# Side-chain swaps in a nanobody against elongation factor Tu

The target is elongation factor Tu from Gammaproteobacteria, possibly a single domain of it.

Target sequence: MSFTILAEVEVIKVEHKDCLARFASGARPTISYKGLEVSGSSFASCAINLGDVEEAFPGDKLEIEIGFLNPELHESLMYVGLEFGLYAGPWMIAKGTVSLLSNSI

Starting nanobody, numbered sequentially like the target: QVQLVETGGGLVQPGGSLRLSCTASGFTSSNPTMTWYRQAPGKQRELVAVIFSANGRTNYTDSVRGRFTISRDNTKNMVYLQMNSLKPEDTAVYYCNVLGNSSWGQGTQVTVSS

Backbone model:
């Protein structure tokens, strides 16, 4: 992953029997930005890294690292304070705010 | 259990420089994302700088960009914060941390005063 961010996230409880998503390092949710449109047919996959925490649970608030497989889709849209959601399929599993980006512009 | 020891703080005049050091141990990641935070009297702890595990890139909050440099020596489990062109508003207790760790070291006091 050539582009990463640090973000403050809150893990969301999904009350749906089909959602088995876990918020752990190595998970690959999709990301969707508040008020910004990425191509309507795709949300870019990202990889989360909780650092020295193995797993986080609904209600937890923590700083995490997020890496991107397709960084060109994200780099021009990203700025500190940007709000976003992380999704497992149709379900929002976390919401967050960008704290810092890798490298300054 | 993560242990964090910050050193290198002191009293310095405006425009001066200091180099902070952080010894971090007890973390499980081989190359963790490392951060520096600071807390001024009566204020909340704020993020200052990060060095990312994924690509080794660094970044800074706007108030210190161009003046502070975070770096690490993985062979010694050391993280550094080089602080140049110090201003009175940089006065704070500085803390390092490993991403994911919720406990804090004692910090190191930096005081910028004429």
């Amino acid at each position: 992953m050539s582009f990463t961010i640090l973000a403050e996230v809150e893990v969301i409880k999904v009350e749906h029997k089909d959602c088995l998503a876990r918020f752990a390092s190595g998970a690959r949710p999709t990301i969707s930005y508040k008020g910004l449109e990425v191509s309507g047919s795709s949300f870019a996959s990202c990889a989360i890294n909780l650092g020295d925490v193995e797993e986080a649970f609904p209600g937890d608030k923590l700083e995490i690292e997020i890496g991107f497989l397709n960084p060109e889709l994200h780099e021009s849209l990203m700025y500190v304070g940007l709000e976003f959601g992380l999704y497992a399929g149709p379900w929002m599993i976390a919401k967050g705010t960008v704290s810092l980006l890798s490298n300054s512009i | 259990q993560v242990q964090l020891v910050e050193t290198g703080g002191g009293l310095v005049q405006p425009g001066g420089s200091l180099r902070l050091s952080c010894t971090a141990s007890g973390f499980t990641s081989s190359n963790p994302t490392m951060t520096w935070y600071r807390q001024a009297p009566g204020k909340q702890r704020e993020l200052v700088a990060v060095i990312f595990s994924a690509n080794g890139r660094t970044n800074y909050t706007d108030s210190v960009r161009g003046r502070f440099t975070i770096s690490r020596d993985n062979t010694k489990n050391m993280v550094y914060l080089q602080m140049n062109s110090l201003k009175p508003e940089d006065t704070a207790v500085y803390y390092c941390n490993v991403l994911g760790n919720s406990s804090w070291g004692q910090g190191t006091q930096v005081t910028v005063s004429s």

All structures and effects described here come from computational prediction, and no binding has been measured.

## Glycine 100 to valine

The first design changes the binder's glycine 100 to valine. This CDR3 glycine only grazes the target's Leu50, Asp52 and Val53. The bottom line is poorer predicted binding, and the starting nanobody remains the parent sequence. The variant has no reliable pose, but valine's branching close to the backbone may suit this loop badly.

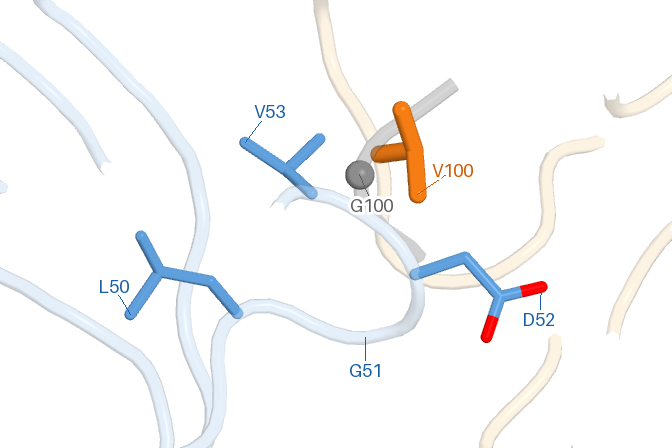
Glycine 100 to valine near target Leu50, Asp52 and Val53, with the old side chain gray, the new one orange and target residues blue. These views use one predicted model apiece and draw its polar contacts as dashes; some don't hold up in repeat predictions, and the text doesn't count them.

## Glycine 100 to isoleucine

The same lightly touching glycine becomes isoleucine. This binder is predicted to bind much more weakly than the parent sequence. Its placement is again uncertain. Isoleucine branches like valine and is larger, which suggests that hydrophobicity alone is not enough here.

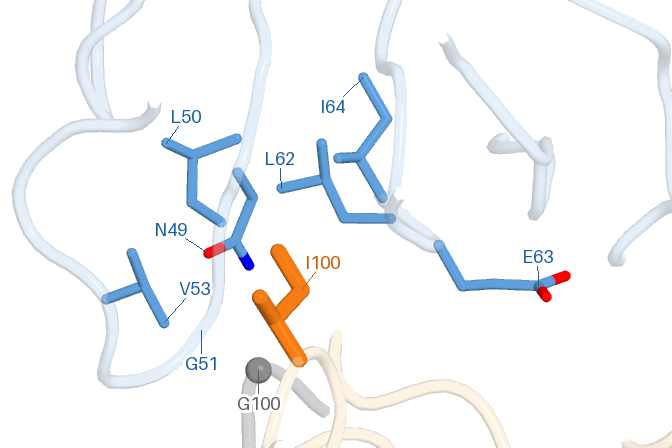
Glycine 100 to isoleucine, with target Leu50, Val53 and Ile64.

## Threonine 58 to asparagine

The binder's Thr58, in CDR2, brushes the target's Leu101, Ser102 and Ser104. Changing it to asparagine is predicted to benefit binding, and this design becomes the parent sequence. Asn58 merely skims target Ser102. Nearby, binder Phe52 gains packing against target Leu100, while binder Asn59 stops packing against target Leu101. The benefit may therefore be indirect, through a small adjustment of CDR2.

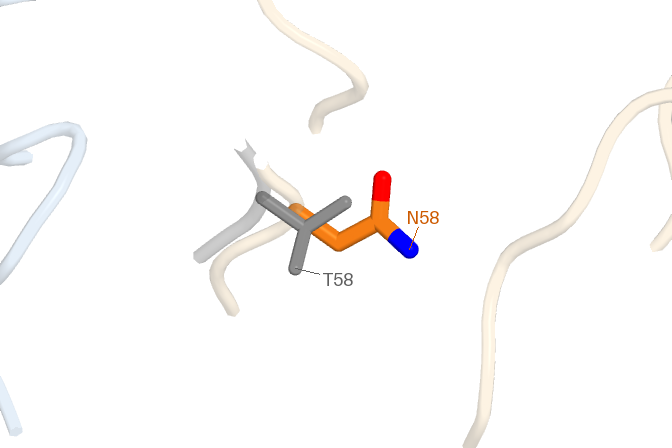
Threonine 58 to asparagine, with no target residue close enough to be drawn.

## Phenylalanine 52 to serine

Serine replaces the binder's Phe52, a CDR2 residue that lies against the target's Thr4, Ile5, Leu6, Glu65, Leu100, Leu101 and Ser102. Predicted affinity comes out far behind that of the parent sequence. No dependable pose emerges, probably because a small polar side chain cannot cover the largely hydrophobic patch beneath the ring.

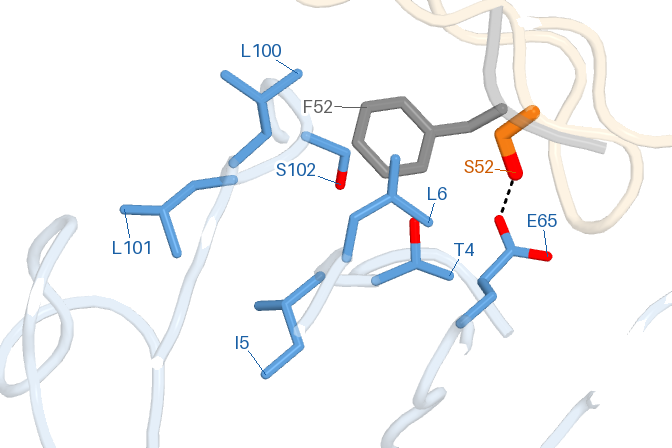
Phenylalanine 52 to serine, with target Ile5, Leu6, Leu100 and Leu101.

## Leucine 99 to asparagine

The binder's Leu99, in CDR3, rests on the target's Leu6, Gly51, Glu63, Ile64 and Glu65, and forms a backbone hydrogen bond with target Asp52. With asparagine here, predicted binding is essentially unaffected, and the parent sequence stays. Asn99 hydrogen-bonds to the side chain and backbone of target Asn49. Binder Ser29 and Tyr37 gain bonds to target Asp52 and Glu63, respectively, so polar contacts may offset the lost packing.

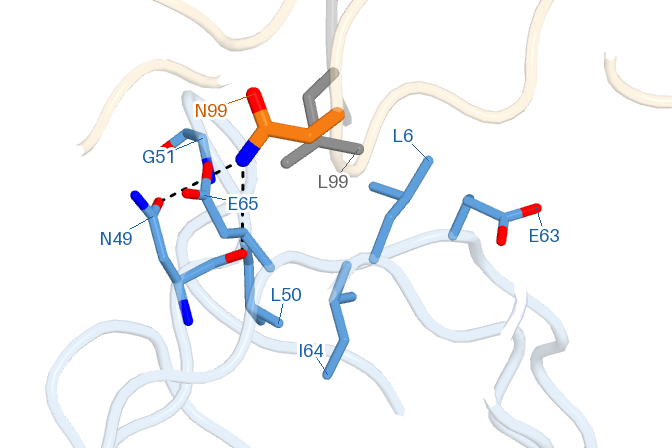
Leucine 99 to asparagine, with target Leu6, Asn49 and Glu63.

## Glycine 100 to methionine

Methionine replaces the binder's Gly100, which makes only glancing contact with the target. This design is expected to bind far more weakly than the parent sequence. Met100 packs against target Leu50, Val53, Glu63 and Ile64, while binder Leu99 loses its contact with target Gly51 and its backbone bond to target Asp52. These contacts do not clearly explain the drop, although a long, flexible side chain may be costly to accommodate.

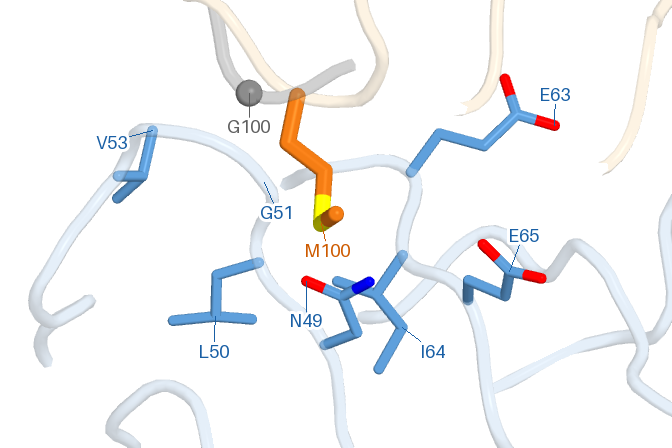
Glycine 100 to methionine, with target Leu50, Val53, Glu63 and Ile64.

## Phenylalanine 52 to tyrosine

This swap adds a hydroxyl to the binder's Phe52, the ring covering the patch around target Leu6 and Leu100. It is predicted to be highly detrimental to binding. The pose shifts, leaving Tyr52 in faint contact with target Leu6, Glu65 and Ser102. Binder Thr33 and Ser53 lose their hydrogen bonds to target Glu65, although binder Tyr37 gains one to target Glu63. The site seems to lack room or a polar partner for the hydroxyl.

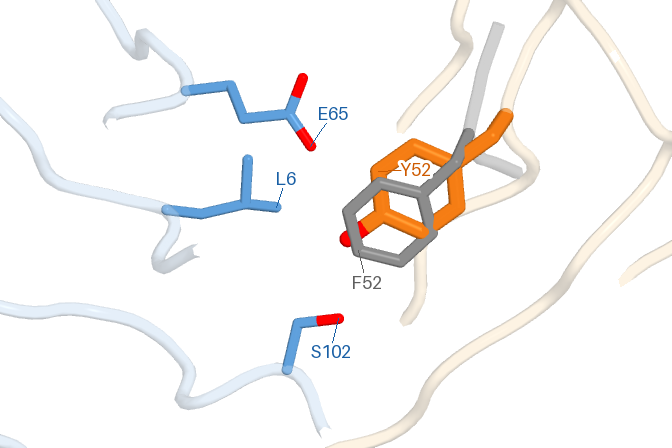
Phenylalanine 52 to tyrosine, with the old binder laid onto the new pose beside target Leu6, Glu65 and Ser102.

## Asparagine 55 to aspartate

The binder's Asn55, in CDR2, hydrogen-bonds to target Ser102 and the backbone of target Ser2. The aspartate variant comes out about even in predicted affinity and is not carried forward. Asp55 keeps only the Ser102 bond. Aspartate lacks the amide's hydrogen-bond donor, which may explain the lost link, but the cost appears negligible in this setting.

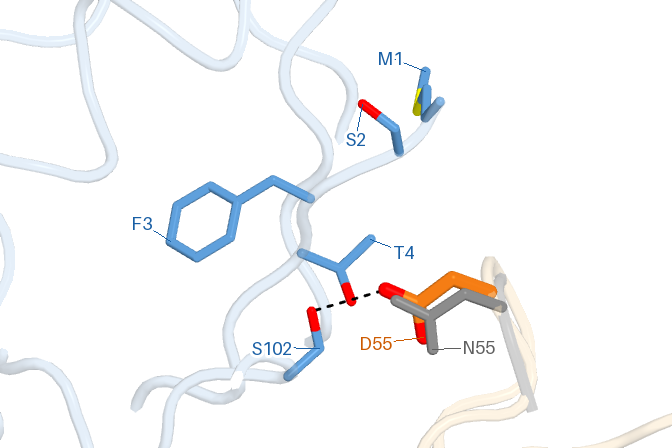
Asparagine 55 to aspartate, with target Ser2, Thr4 and Ser102.

## Glycine 100 to proline

Proline replaces the binder's Gly100, at the fringe of target Leu50, Asp52 and Val53. The result is improved predicted binding, and this design becomes the parent sequence. Pro100 nestles against target Leu50, Val53 and Ile64. Binder Ser29 gains a backbone bond to target Asp52, and binder Ser53 now bonds to target Glu65 through its backbone instead of its side chain.

Binder Leu99 loses the same contacts as it does with methionine, so that loss alone cannot explain methionine's result. Proline's compact ring probably reaches the hydrophobic patch while holding CDR3 in a suitable shape.

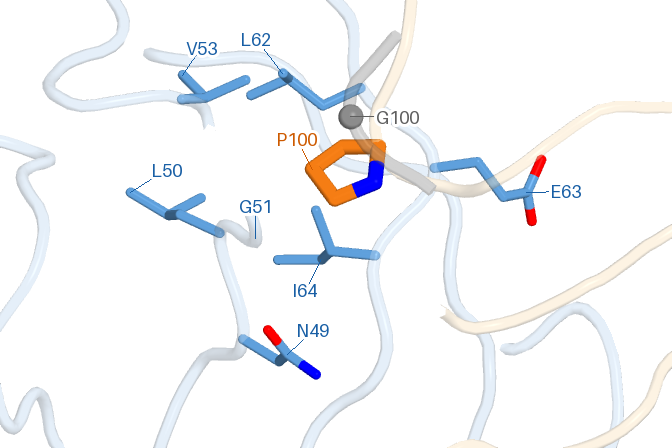
Glycine 100 to proline, with target Leu50, Val53 and Ile64.

## Asparagine 55 to aspartate, with Pro100 present

Aspartate again replaces the binder's Asn55, which still bonds to target Ser2 and Ser102. This binder is predicted to bind more weakly than the parent sequence. Asp55 bonds only to Ser2, and binder Ala54 loses its packing against target Thr4. The swap is neutral with Gly100, so proline may position the binder in a way that depends more on the amide.

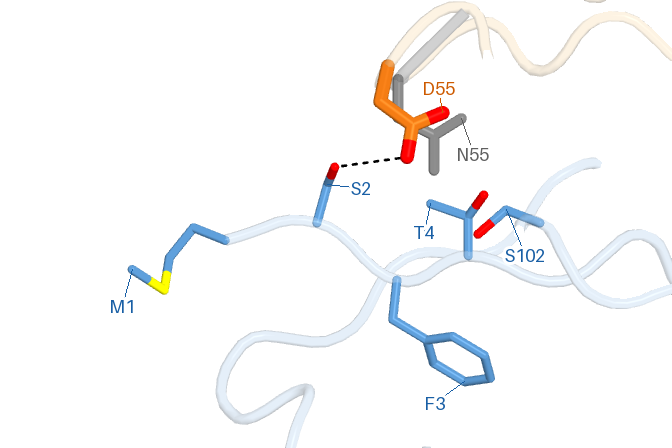
Asparagine 55 to aspartate in the Pro100 binder, with target Ser2, Thr4 and Ser102.

## Leucine 99 to tyrosine

The binder's Leu99 now packs against just Leu6 and Glu63 of the target. Changing it to tyrosine is predicted to be very harmful to binding. The complex cannot be modelled with confidence, but the aromatic side chain is plausibly too large for this space.

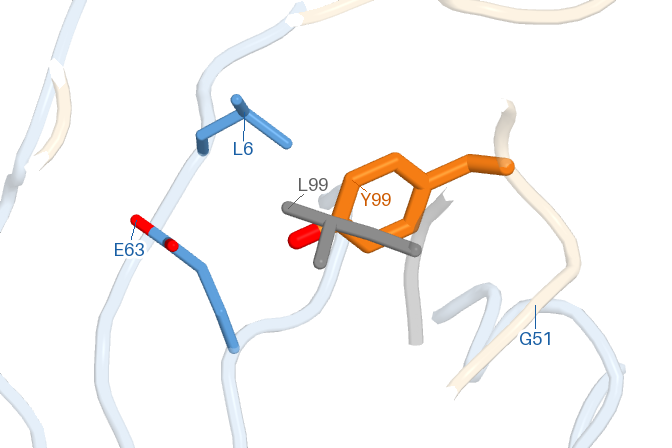
Leucine 99 to tyrosine, with target Leu6, Gly51 and Glu63.

## Serine 29 to aspartate

Aspartate replaces the binder's Ser29, a CDR1 residue whose backbone bonds to target Asp52. Modelled affinity falls far behind that of the parent sequence. Asp29 hardly reaches Asp52, and binder Phe52, Ser53 and Ala54 all lose contacts with target Glu65. Repulsion between the two aspartates is a likely cause, with the disturbance spreading to CDR2.

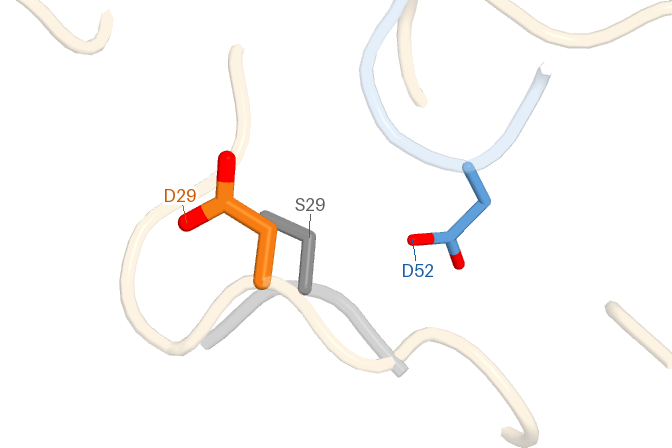
Serine 29 to aspartate, with target Asp52.

## Threonine 35 to arginine

The binder's Thr35, at the end of CDR1, lightly touches target Leu6. With arginine here, the bottom line is much poorer predicted binding. No trustworthy pose is found. Although target Glu63 is nearby, a long, charged side chain probably fits poorly beside the hydrophobic Leu6.

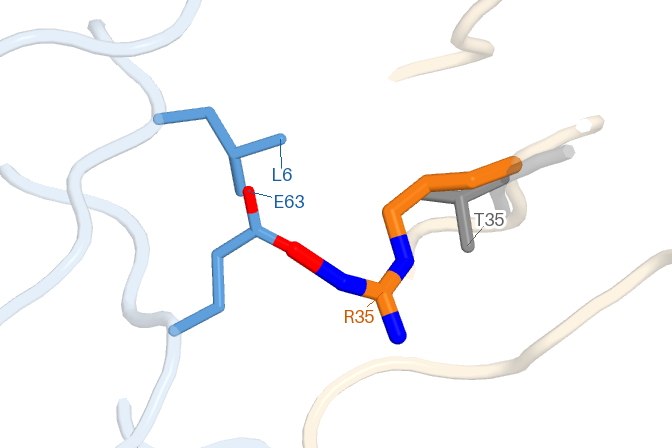
Threonine 35 to arginine, with target Leu6 and Glu63.

## Threonine 33 to glycine

Glycine replaces the binder's Thr33, a CDR1 residue that hydrogen-bonds to target Glu65. This design is computed to bind more weakly than the parent sequence. Gly33 makes no lasting target contact, and binder Pro100 loses its packing against target Ile64. Binder Ser53 gains a side-chain bond to Glu65, which apparently does not compensate for the missing threonine.

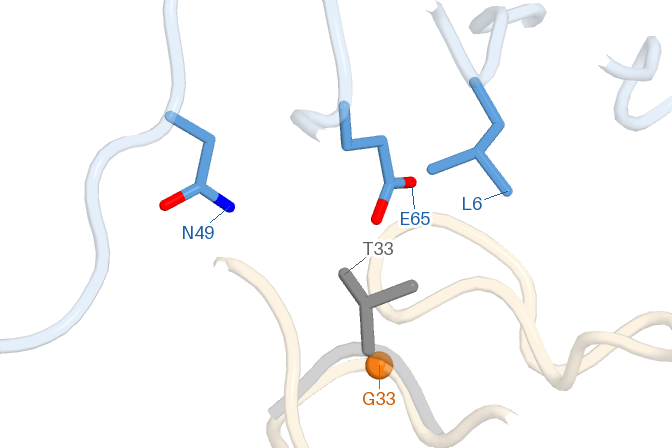
Threonine 33 to glycine, with target Leu6, Asn49 and Glu65.

## Serine 53 to asparagine

The binder's Ser53, in CDR2, bonds through its backbone to target Glu65. Changing it to asparagine is predicted to be strongly detrimental. The backbone bond persists and no other contacts change, so they do not account for the result. The larger side chain may be awkward to fit near target Asn49.

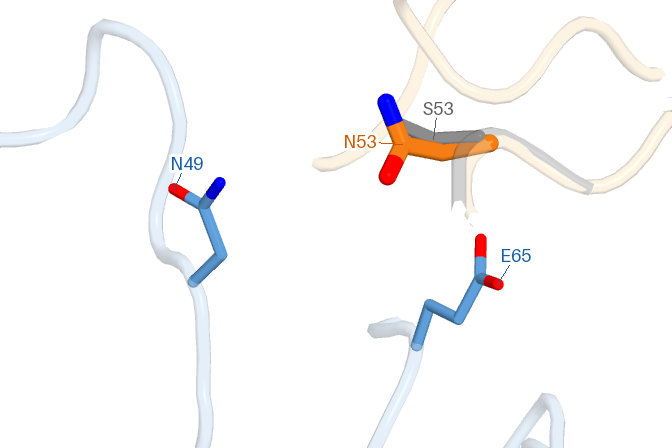
Serine 53 to asparagine, with target Asn49 and Glu65.

## Leucine 99 to asparagine, with Pro100 present

Asparagine again replaces the binder's Leu99, which lies against target Leu6 and Glu63. Predicted affinity comes out ahead, and this design becomes the parent sequence. Asn99 hydrogen-bonds to the backbone of target Glu63. Binder Thr28 and Tyr37 gain packing against target Asp52 and Glu63, respectively, while binder Ser29 loses its bond to Asp52.

The same swap is neutral beside Gly100. With proline present, leucine has less packing to give up, and the stiffer loop may aim the amide at a better partner.

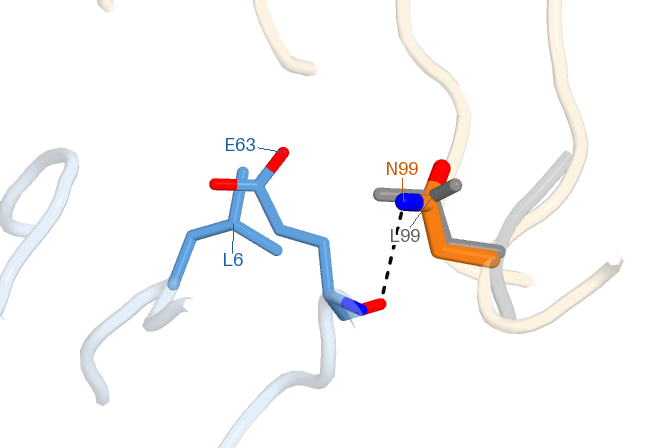
Leucine 99 to asparagine in the Pro100 binder, with target Leu6 and Glu63.

## Asparagine 55 to tyrosine

Tyrosine replaces the binder's Asn55, which bridges target Ser2 and Ser102. The outcome is poorer predicted binding, and the parent sequence is kept. Tyr55 loses both bonds and only brushes target Ile105, although binder Arg57 picks up a bond to the Ser2 backbone. The bulky ring seems unable to reproduce the short amide's bridge.

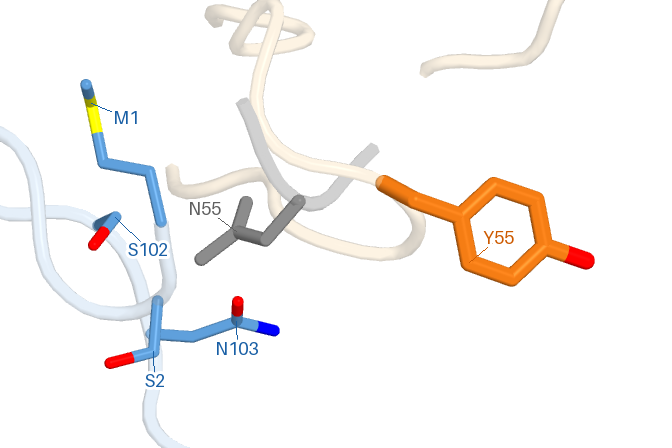
Asparagine 55 to tyrosine, with target Ser2, Ser102 and Asn103.

## The best design

The best design combines threonine 58 to asparagine, glycine 100 to proline and leucine 99 to asparagine. It is predicted to bind far better than the starting nanobody, with a confidently modelled interface.

Final sequence: QVQLVETGGGLVQPGGSLRLSCTASGFTSSNPTMTWYRQAPGKQRELVAVIFSANGRNNYTDSVRGRFTISRDNTKNMVYLQMNSLKPEDTAVYYCNVNPNSSWGQGTQVTVSS

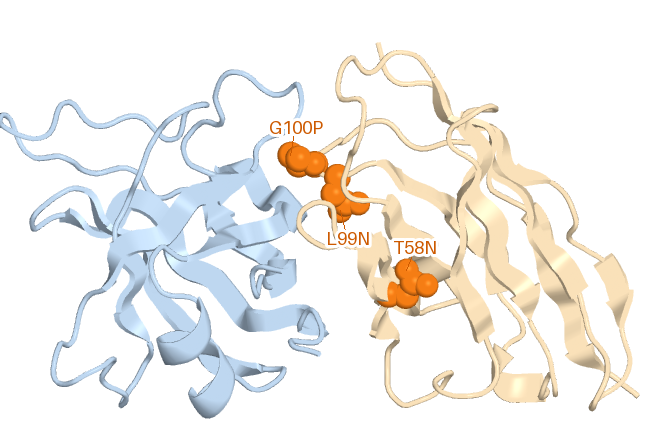
The whole final complex, with the target pale blue, the binder pale orange and side chains that differ from the start as orange spheres.

## What the predictions favor against this target

The predictions favor hydrophobic cover for the target's Leu6 and Leu100, supplied by binder Leu47, Val50 and Phe52. Phenylalanine is strongly preferred to serine or tyrosine at binder position 52. A second hydrophobic patch, formed by target Leu50, Val53, Leu62 and Ile64, suits proline at binder position 100. With that proline in place, asparagine is favored at 99, where it bonds to the backbone of target Glu63.

The target's acidic residues are met by neutral hydrogen-bonding groups. Binder Thr28 engages Asp52, binder Tyr37 engages Glu63, and binder Thr33 joins the backbones of Ser53 and Ala54 in holding Glu65. The binder's CDR2 also favors asparagine at 55, bridging target Ser2 and Ser102, and at 58, where the benefit appears indirect.

On the binder, the predictions argue against negative charge at 29 or, once Pro100 is present, at 55, and against removing the side chain at 33. They also disfavor added bulk: arginine at 35, asparagine at 53, tyrosine at 55 or 99, and valine, isoleucine or methionine at 100. Finally, a swap that is neutral in one sequence can help or harm after another position changes.